User: The target is a VRR-NUC domain-containing protein from bacteria, and the binder is a nanobody whose residues are numbered sequentially along the chain shown.
Target sequence: MSNGVVEGFNPAKKPKKREFKIEDYLKEQVEKIGGKCYKFVSPGYDGMPDRIVVFSGCVIFVETKRPGKKPRALQKIRLEELQMQGVITAVVSTKKEADFIVDFLSTRYWRT
Starting nanobody sequence: QVQLQESGGGLVQPGGSLRLSCAASGRTFSTYNMSWFRQAPGKEREFVAVALRNGGSTFYADSVQGRFTVSRDDAKNTVYLQMNSLKPEDTAVYYCAISRALTLSEDFLYWGQGTQVTVSS

In silico complex, binder last:
Amino acid sequence: MSNGVVEGFNPAKKPKKREFKIEDYLKEQVEKIGGKCYKFVSPGYDGMPDRIVVFSGCVIFVETKRPGKKPRALQKIRLEELQMQGVITAVVSTKKEADFIVDFLSTRYWRT
Amino acid sequence: QVQLQESGGGLVQPGGSLRLSCAASGRTFSTYNMSWFRQAPGKEREFVAVALRNGGSTFYADSVQGRFTVSRDDAKNTVYLQMNSLKPEDTAVYYCAISRALTLSEDFLYWGQGTQVTVSS
Repeated sequence: MSNGVVEGFNPAKKPKKREFKIEDYLKEQVEKIGGKCYKFVSPGYDGMPDRIVVFSGCVIFVETKRPGKKPRALQKIRLEELQMQGVITAVVSTKKEADFIVDFLSTRYWRT
Repeated sequence: QVQLQESGGGLVQPGGSLRLSCAASGRTFSTYNMSWFRQAPGKEREFVAVALRNGGSTFYADSVQGRFTVSRDDAKNTVYLQMNSLKPEDTAVYYCAISRALTLSEDFLYWGQGTQVTVSS
């Protein structure tokens, strides 16, 4: 998806937009609190979550989706497998959902 | 299939306390995050608290921090919300919700039917 391209050019306008991608937003917000958001690749297993979020000893496997999209059947199976092993997982498709993950990581209440 | 049933709501005076329960039937829920949301008339549903699986961390909305305590009993498939120092602004229908993923998307949460809490003199 292209970054904020508009029809016609107007030199009086100041287009500074990049295409919104939820994964970039999540990464930026995690980095603001001092965490890391890595792309996760598992060559032996299809459908694995596409991000690992790490902050201060907490690890969350995150499946990012465009708004209105849901995990595919295989992706749901992988999330459930991780959950059964005691791993925190999340599905993030909106800024609100990303903000919740970041707030969860940054508040000391998740540590008690 | 999972069924969630909230209980413990009612009418209480300001400064009072209530304990909400949400019992889940069906599958064992040790692998689910169990949470509370609430919705006051004319407002959007808002997050209240979550108890993560495996005796994990709890997390609270700022508006209830220090007054509410969420807990869970995995052997009973039950989550609790102890509400102390209640205020009129806590008046709402309280919903229990479960998910294996940590998300605010209603599409990924399985919801209970709700229990009314009214804080009024």
Which part of the target does the nanobody face?

Advisor: It faces a surface built from helices and a strand. The target's Ala90, Phe100, Ile101 and Phe104 form a greasy patch, with Val91 beside it. Charged residues surround this patch, including the target's Lys70, Lys96, Glu97 and Asp103. In the starting design, CDR3 lies along the strand and the greasy patch, while CDR2 reaches Gln83, Gly86 and the Phe104 helix. Structures and binding effects alike are computed here, not measured, so whether any of these designs really binds is unknown.

User: Take L102R first, in CDR3. Leu102 sits on the target's Ala90, Phe100, Ile101 and Phe104, and its backbone bonds to the backbone of the target's Thr89. What does arginine do?

Advisor: L102R is predicted to impair binding, so the starting design remains the running best. Leucine fills a greasy patch, whereas arginine brings a positive charge that such a patch would probably not accommodate. The model gives no reliable placement for the variant, so its new contacts can't be read.

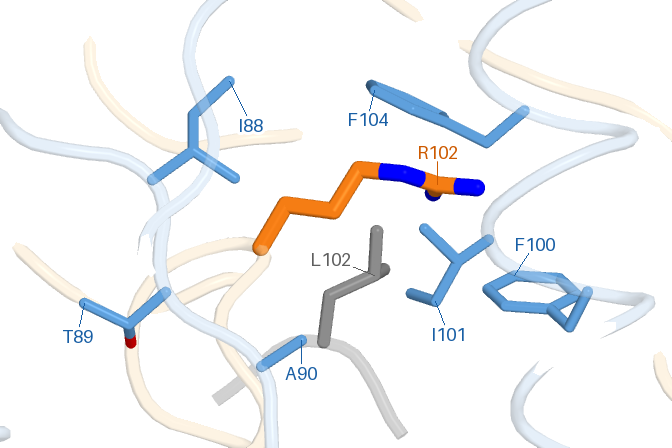
Close-up of L102R laid onto the starting design's pose, with the old side chain in gray, the new one in orange and target residues, including Ala90, Phe100, Ile101 and Phe104, in blue. In every panel, a dashed line is a polar contact in that particular model; the text follows the consensus of the predictions, so the two can differ.

User: Next door but one is Thr103, also in CDR3. What about T103V on the starting design?

Advisor: This variant, too, is predicted to impair binding, and the running best stays put. The side chain of Thr103 hydrogen-bonds to the backbone of the target's Val91. Valine is similar in size but can't make that bond, which is a likely reason for the loss. Again, the predicted pose is too uncertain to show what replaces it.

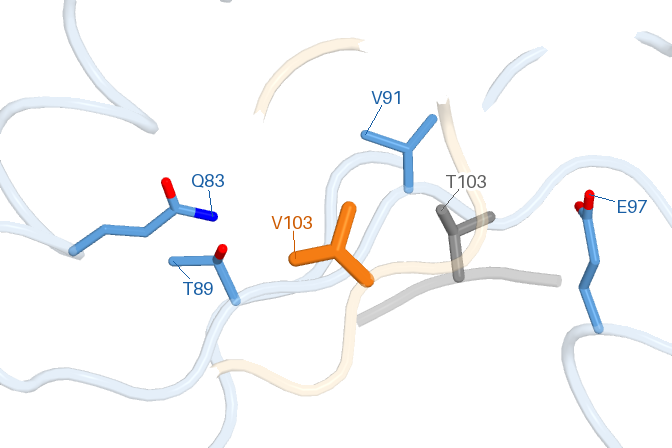
Close-up of T103V near the target's Gln83, Thr89, Val91 and Glu97.

User: Now CDR2. Arg53 uses its side chain to hydrogen-bond to the backbone of the target's Gln83, and it also touches Gly86. How does R53W fare?

Advisor: R53W is predicted to improve binding by a large margin, and it becomes the running best. Trp53 gives up the arginine's hydrogen bond but covers more of the target: Gln83, Gly86, Val87 and Ile88. The broad aromatic surface probably suits this partly greasy stretch better than a charged chain does. The backbone of the binder's Thr31 also gains a hydrogen bond to Gln83. There are costs elsewhere, as Thr103 loses its bond to Val91 and Ser105 loses its backbone bond to Glu97, yet the overall prediction is still much better.

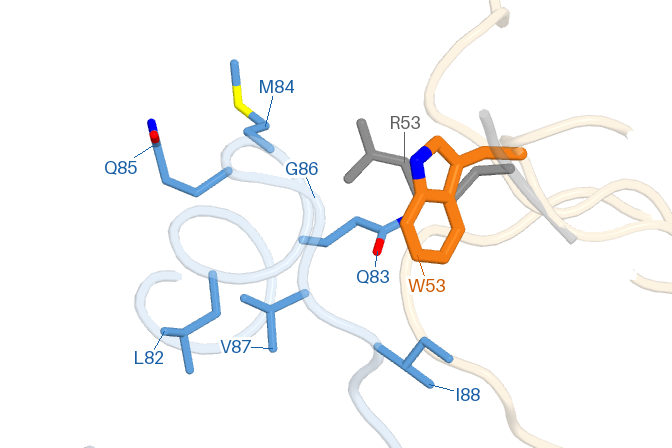
Close-up of R53W beside the target's Gln83, Gly86, Val87 and Ile88.

User: With Trp53 in place, consider Phe59, another CDR2 residue. It rests on the target's Phe100, Asp103 and Phe104. Does F59W change the prediction?

Advisor: Yes, F59W is predicted to impair binding, so the R53W design is kept. Trp59 holds the same three contacts and adds a hydrogen bond to the target's Thr107. Even so, Trp53 loses Ile88 and Leu102 loses Phe100. One possible reason is that tryptophan puts a larger, more polar ring where a purely greasy one sat, and the new hydrogen bond doesn't make up for it.

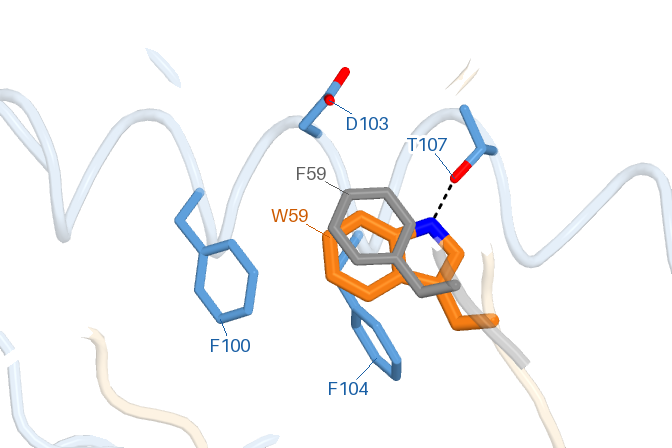
Close-up of F59W with the target's Phe100, Asp103, Phe104 and Thr107.

User: Near the end of CDR3, Phe108 touches the target's Pro71, Lys76, Leu79 and Val91. What happens with F108L on the running best?

Advisor: F108L is predicted to improve binding, and it is carried forward alongside Trp53. Leu108 is smaller and touches only Pro71 and Val91, but it stays greasy, as those neighbors favor. Meanwhile Leu102 gains contact with the target's Ala90 and a backbone hydrogen bond to Val91, though the binder's Arg100 loses contact with Gln83. Perhaps the smaller side chain lets CDR3 settle better, but the contacts don't prove it.

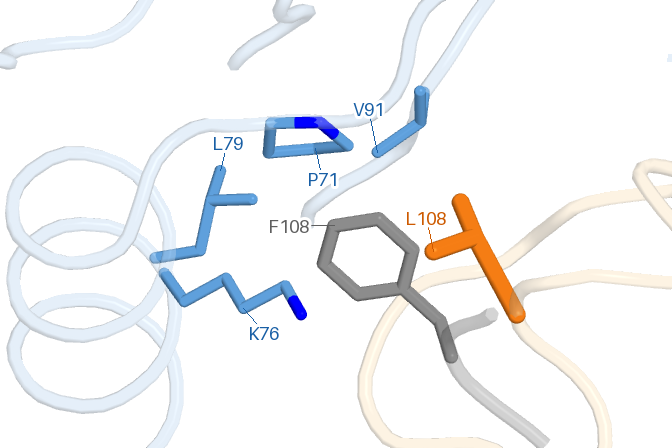
Close-up of F108L near the target's Pro71, Lys76, Leu79 and Val91.

User: Back to position 59, now on the design with Trp53 and Leu108. Is F59Y a gentler change?

Advisor: It is a smaller change, but F59Y is still predicted to impair binding, and the running best keeps Phe59. Tyr59 touches the same target residues as before: Phe100, Asp103, Phe104 and Thr107. Ala101 even gains contact with Thr89. The contact list therefore doesn't explain the drop. Like tryptophan, tyrosine adds a polar group to the ring, which may be unwelcome here.

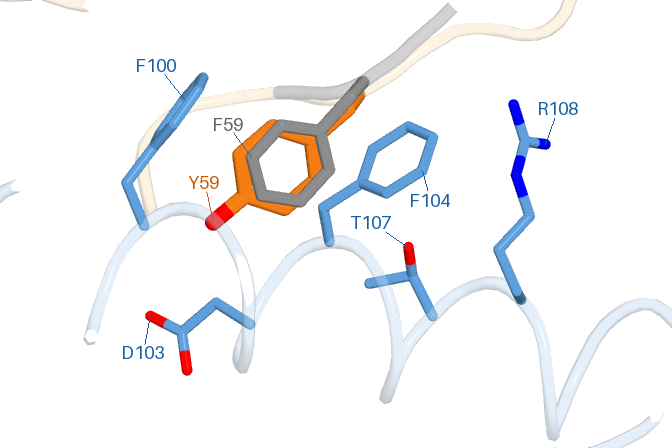
Close-up of F59Y with the target's Phe100, Asp103, Phe104 and Thr107.

User: Leu102 now bonds through its backbone to both Thr89 and Val91 of the target, and still covers the greasy patch. What about L102K?

Advisor: L102K is predicted to impair binding severely, so Leu102 stays. Lysine carries a positive charge at the end of a flexible chain, a poor match for the target's Ala90, Phe100, Ile101 and Phe104. The model can't place this variant with any confidence.

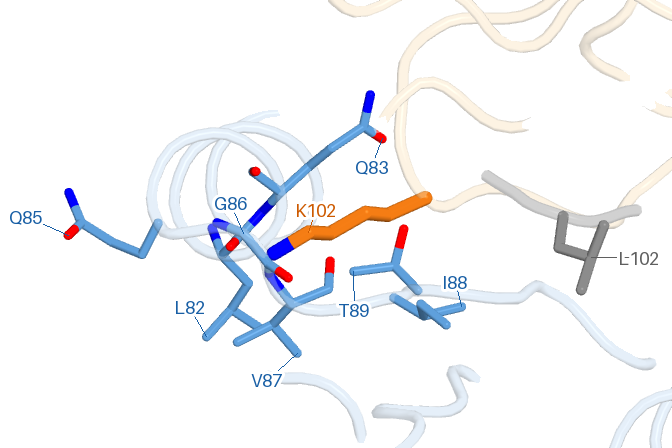
Close-up of L102K laid onto the earlier design's pose, with the target's Gln83, Val87, Ile88 and Thr89 among the residues drawn.

User: Then L102Y, which has no charge and brings an aromatic ring?

Advisor: L102Y is also predicted to impair binding severely, and the running best is unchanged. Removing the charge isn't enough. Tyrosine is bulkier than leucine and carries a polar hydroxyl, and either could be a problem where leucine fits. With no dependable pose, the model can't say which matters more.

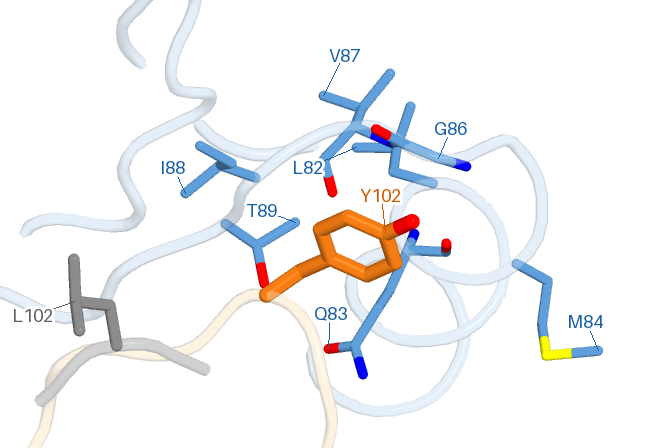
Close-up of L102Y laid onto the earlier design's pose, with the target's Gln83, Met84, Ile88 and Thr89 among the residues drawn.

User: L102R was examined on the starting design. Does it look different now that Trp53 and Leu108 are present?

Advisor: The direction is the same, but the size is greater: L102R is now predicted to impair binding severely. The running best holds. The new surroundings don't rescue arginine, which fits the idea that a charged chain is unsuited to this greasy patch. Its placement remains unresolved.

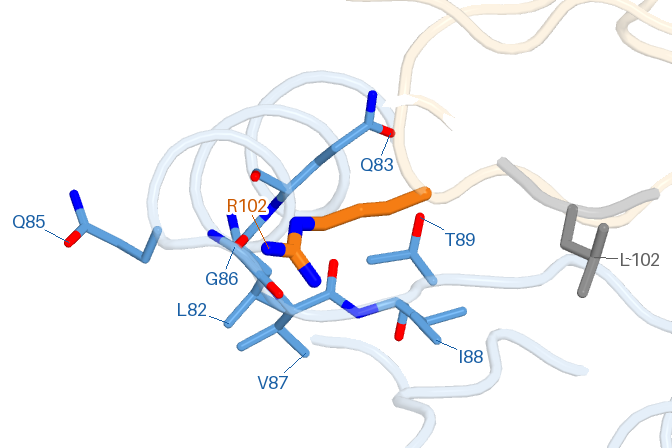
Close-up of L102R laid onto the earlier design's pose, with the target's Gln83, Val87, Ile88 and Thr89 among the residues drawn.

User: Tyr32, in CDR1, has no lasting contact with the target. Is Y32E harmless, then?

Advisor: Apparently not: Y32E is predicted to impair binding, so Tyr32 is retained. Glu32 doesn't make a lasting target contact either. What changes is next door, where the backbone of Thr31 loses its hydrogen bond to the target's Gln83. Swapping an aromatic ring for a negative charge may disturb CDR1 itself, an indirect effect.

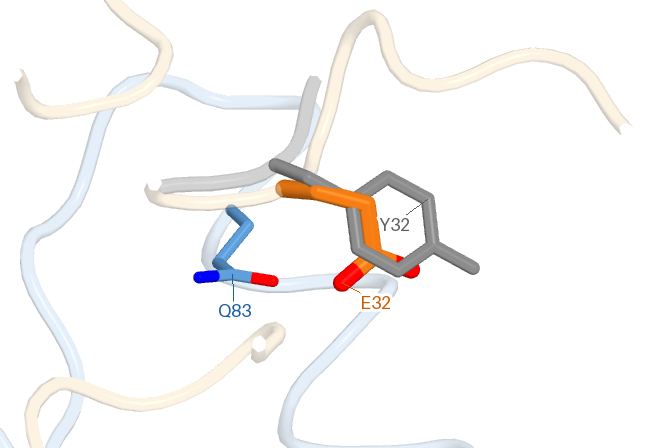
Close-up of Y32E near the target's Gln83.

User: In CDR3, Ser105 makes a backbone hydrogen bond to the target's Glu97. What does S105Y do to the running best?

Advisor: S105Y is predicted to impair binding and is not carried forward. Tyr105 turns to other target residues, with its side chain bonding to the backbone of Lys69 and touching Lys70. In exchange, the bond to Glu97 goes, as do Thr31's bond to Gln83 and Leu102's contact with Ala90 and backbone bond to Val91. Leu102 gains only Ile88. The bulk of tyrosine probably shifts the loop, costing more than it brings.

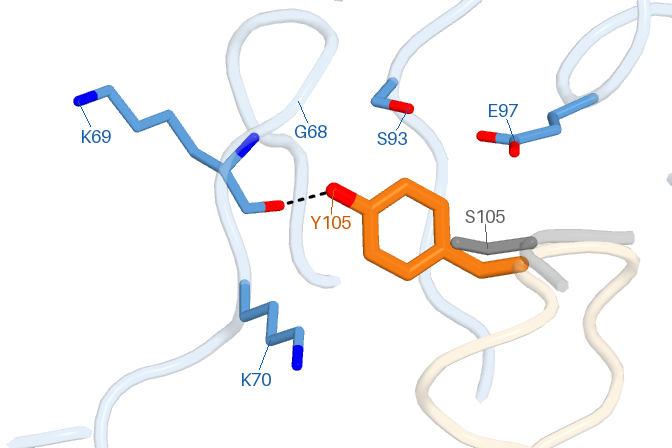
Close-up of S105Y with the target's Lys69, Lys70 and Glu97 among the residues drawn.

User: Asp107, further along CDR3, lies against the target's Lys70. How about D107W?

Advisor: D107W is predicted to impair binding severely, so Asp107 stays. Trp107 keeps Lys70 and adds Pro71, so contact alone would suggest no loss. The likelier issue is charge: aspartate is negative and suits a lysine-rich edge, while tryptophan is neutral.

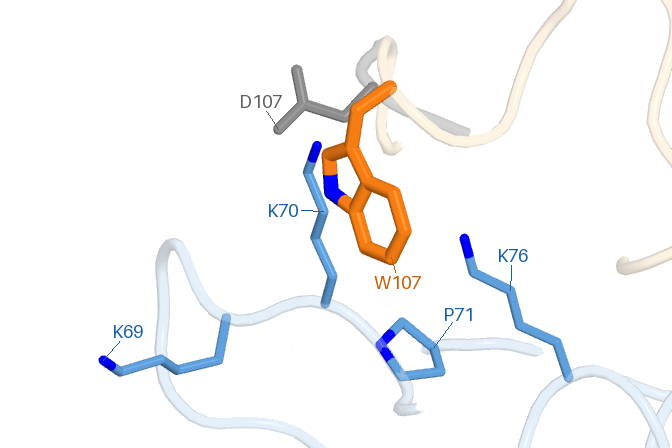
Close-up of D107W near the target's Lys69, Lys70, Pro71 and Lys76.

User: One more for position 102: L102Q, which is polar but uncharged and not aromatic.

Advisor: L102Q is predicted to impair binding severely as well, leaving the running best as it was. Glutamine is close to leucine in length, but its polar end probably sits poorly against the greasy patch. As with the other replacements here, no trustworthy pose emerges.

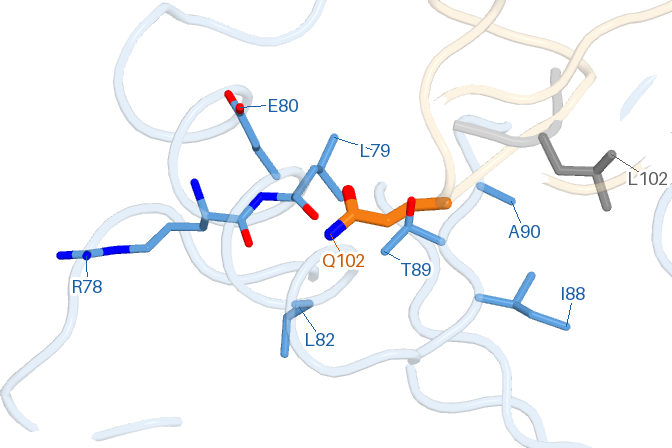
Close-up of L102Q laid onto the earlier design's pose, with the target's Leu79, Ile88, Thr89 and Ala90 among the residues drawn.

User: Beside it, Ala101 touches only the target's Ala90. What does A101Y do?

Advisor: A101Y is predicted to improve binding, and it joins Trp53 and Leu108 in the running best. Tyr101 reaches the target's Leu79, Thr89 and Val91, so a small contact becomes a broad one. Leu102 adjusts, gaining Ile88 but losing Ala90 and its backbone bond to Val91. The larger aromatic surface at 101 plausibly outweighs those losses.

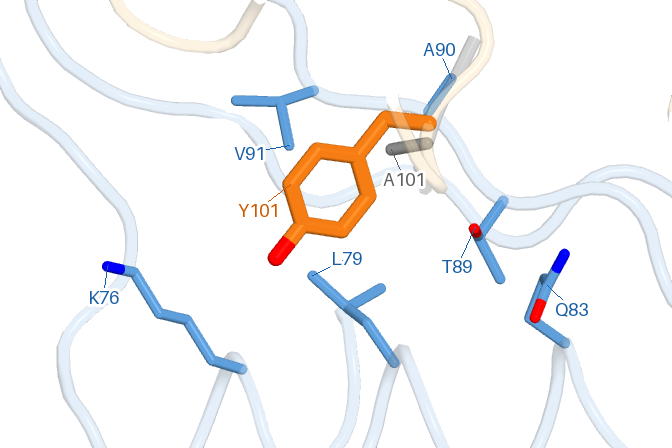
Close-up of A101Y with the target's Leu79, Thr89, Ala90 and Val91 among the residues drawn.

User: Does the hydroxyl of Tyr101 matter? Y101F would remove it.

Advisor: Y101F is predicted to leave binding about the same, so Tyr101 is kept. Phe101 still touches Leu79, Thr89 and Val91, and it adds the target's Lys76 and Glu80. The ring seems to do most of the work, with the hydroxyl contributing little.

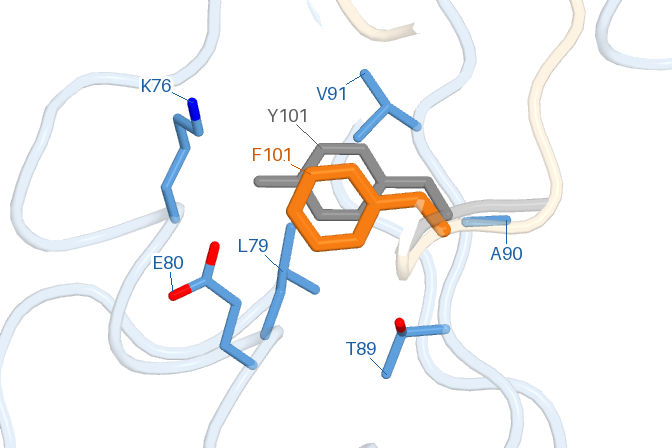
Close-up of Y101F with the target's Lys76, Leu79, Glu80, Thr89 and Val91 among the residues drawn.

User: And Y101E, which replaces the ring with a negative charge?

Advisor: Y101E is predicted to impair binding, and the running best stands. Glu101 touches Thr89, Ala90 and Val91 but loses the target's Leu79. The backbone of the binder's Arg100 gains a hydrogen bond to Gln83, which doesn't compensate. A charged chain is probably a weaker partner than a ring for these mostly greasy neighbors.

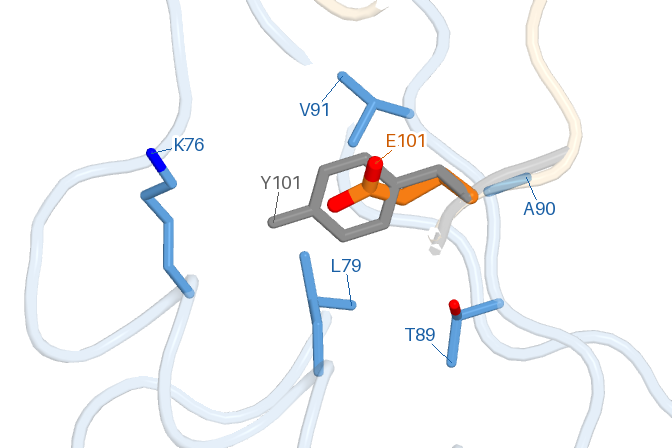
Close-up of Y101E near the target's Lys76, Leu79, Thr89, Ala90 and Val91.

User: What about Y101P at the same position?

Advisor: Y101P is predicted to impair binding severely, and Tyr101 remains. Proline loses the aromatic ring and also stiffens the backbone, which may keep CDR3 from taking the shape it needs. The model offers no firm pose to check this against.

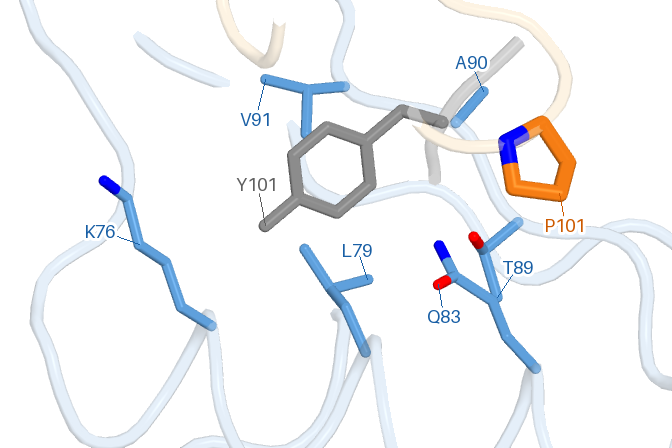
Close-up of Y101P with the target's Leu79, Gln83, Thr89 and Val91 among the residues drawn.

User: Which design is the best overall?

Advisor: It is the one carrying R53W + F108L + A101Y, predicted to bind far better than the starting design, with a confidently modelled interface.
Best design sequence: QVQLQESGGGLVQPGGSLRLSCAASGRTFSTYNMSWFRQAPGKEREFVAVALWNGGSTFYADSVQGRFTVSRDDAKNTVYLQMNSLKPEDTAVYYCAISRYLTLSEDLLYWGQGTQVTVSS

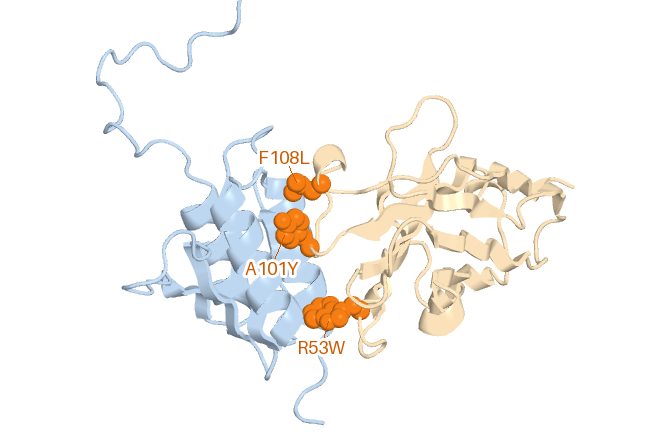
The whole final complex, with the target in pale blue, the binder in pale orange and the side chains that differ from the start as orange spheres.

User: So what does this target want from a binder?

Advisor: The predictions favor greasy and aromatic side chains at the center, with charge kept to the edge. At position 102, keep leucine against the target's Phe100, Ile101 and Phe104; arginine, lysine, tyrosine and glutamine are all predicted to do worse. At 59, keep phenylalanine, since both tryptophan and tyrosine are predicted to cost binding even while holding its main contacts.

At 53, a broad tryptophan over Gln83 to Ile88 is favored over arginine. At 101, an aromatic ring is favored, with tyrosine and phenylalanine about equal; avoid glutamate and, above all, proline. At 108, leucine is favored over phenylalanine against Pro71 and Val91, though the reason is less clear.

Around the edge, aspartate at 107 suits the target's Lys70, and tryptophan there is strongly disfavored. Serine at 105 is preferred to bulky tyrosine, and Tyr32 is worth keeping despite lacking a lasting contact of its own. Thr103 was better than valine in the starting design, but its hydrogen bond disappears once Trp53 arrives, so that lesson is less certain. The broader point is that more contacts don't guarantee a better prediction: the side chain must also suit its neighbors and leave the loops in place.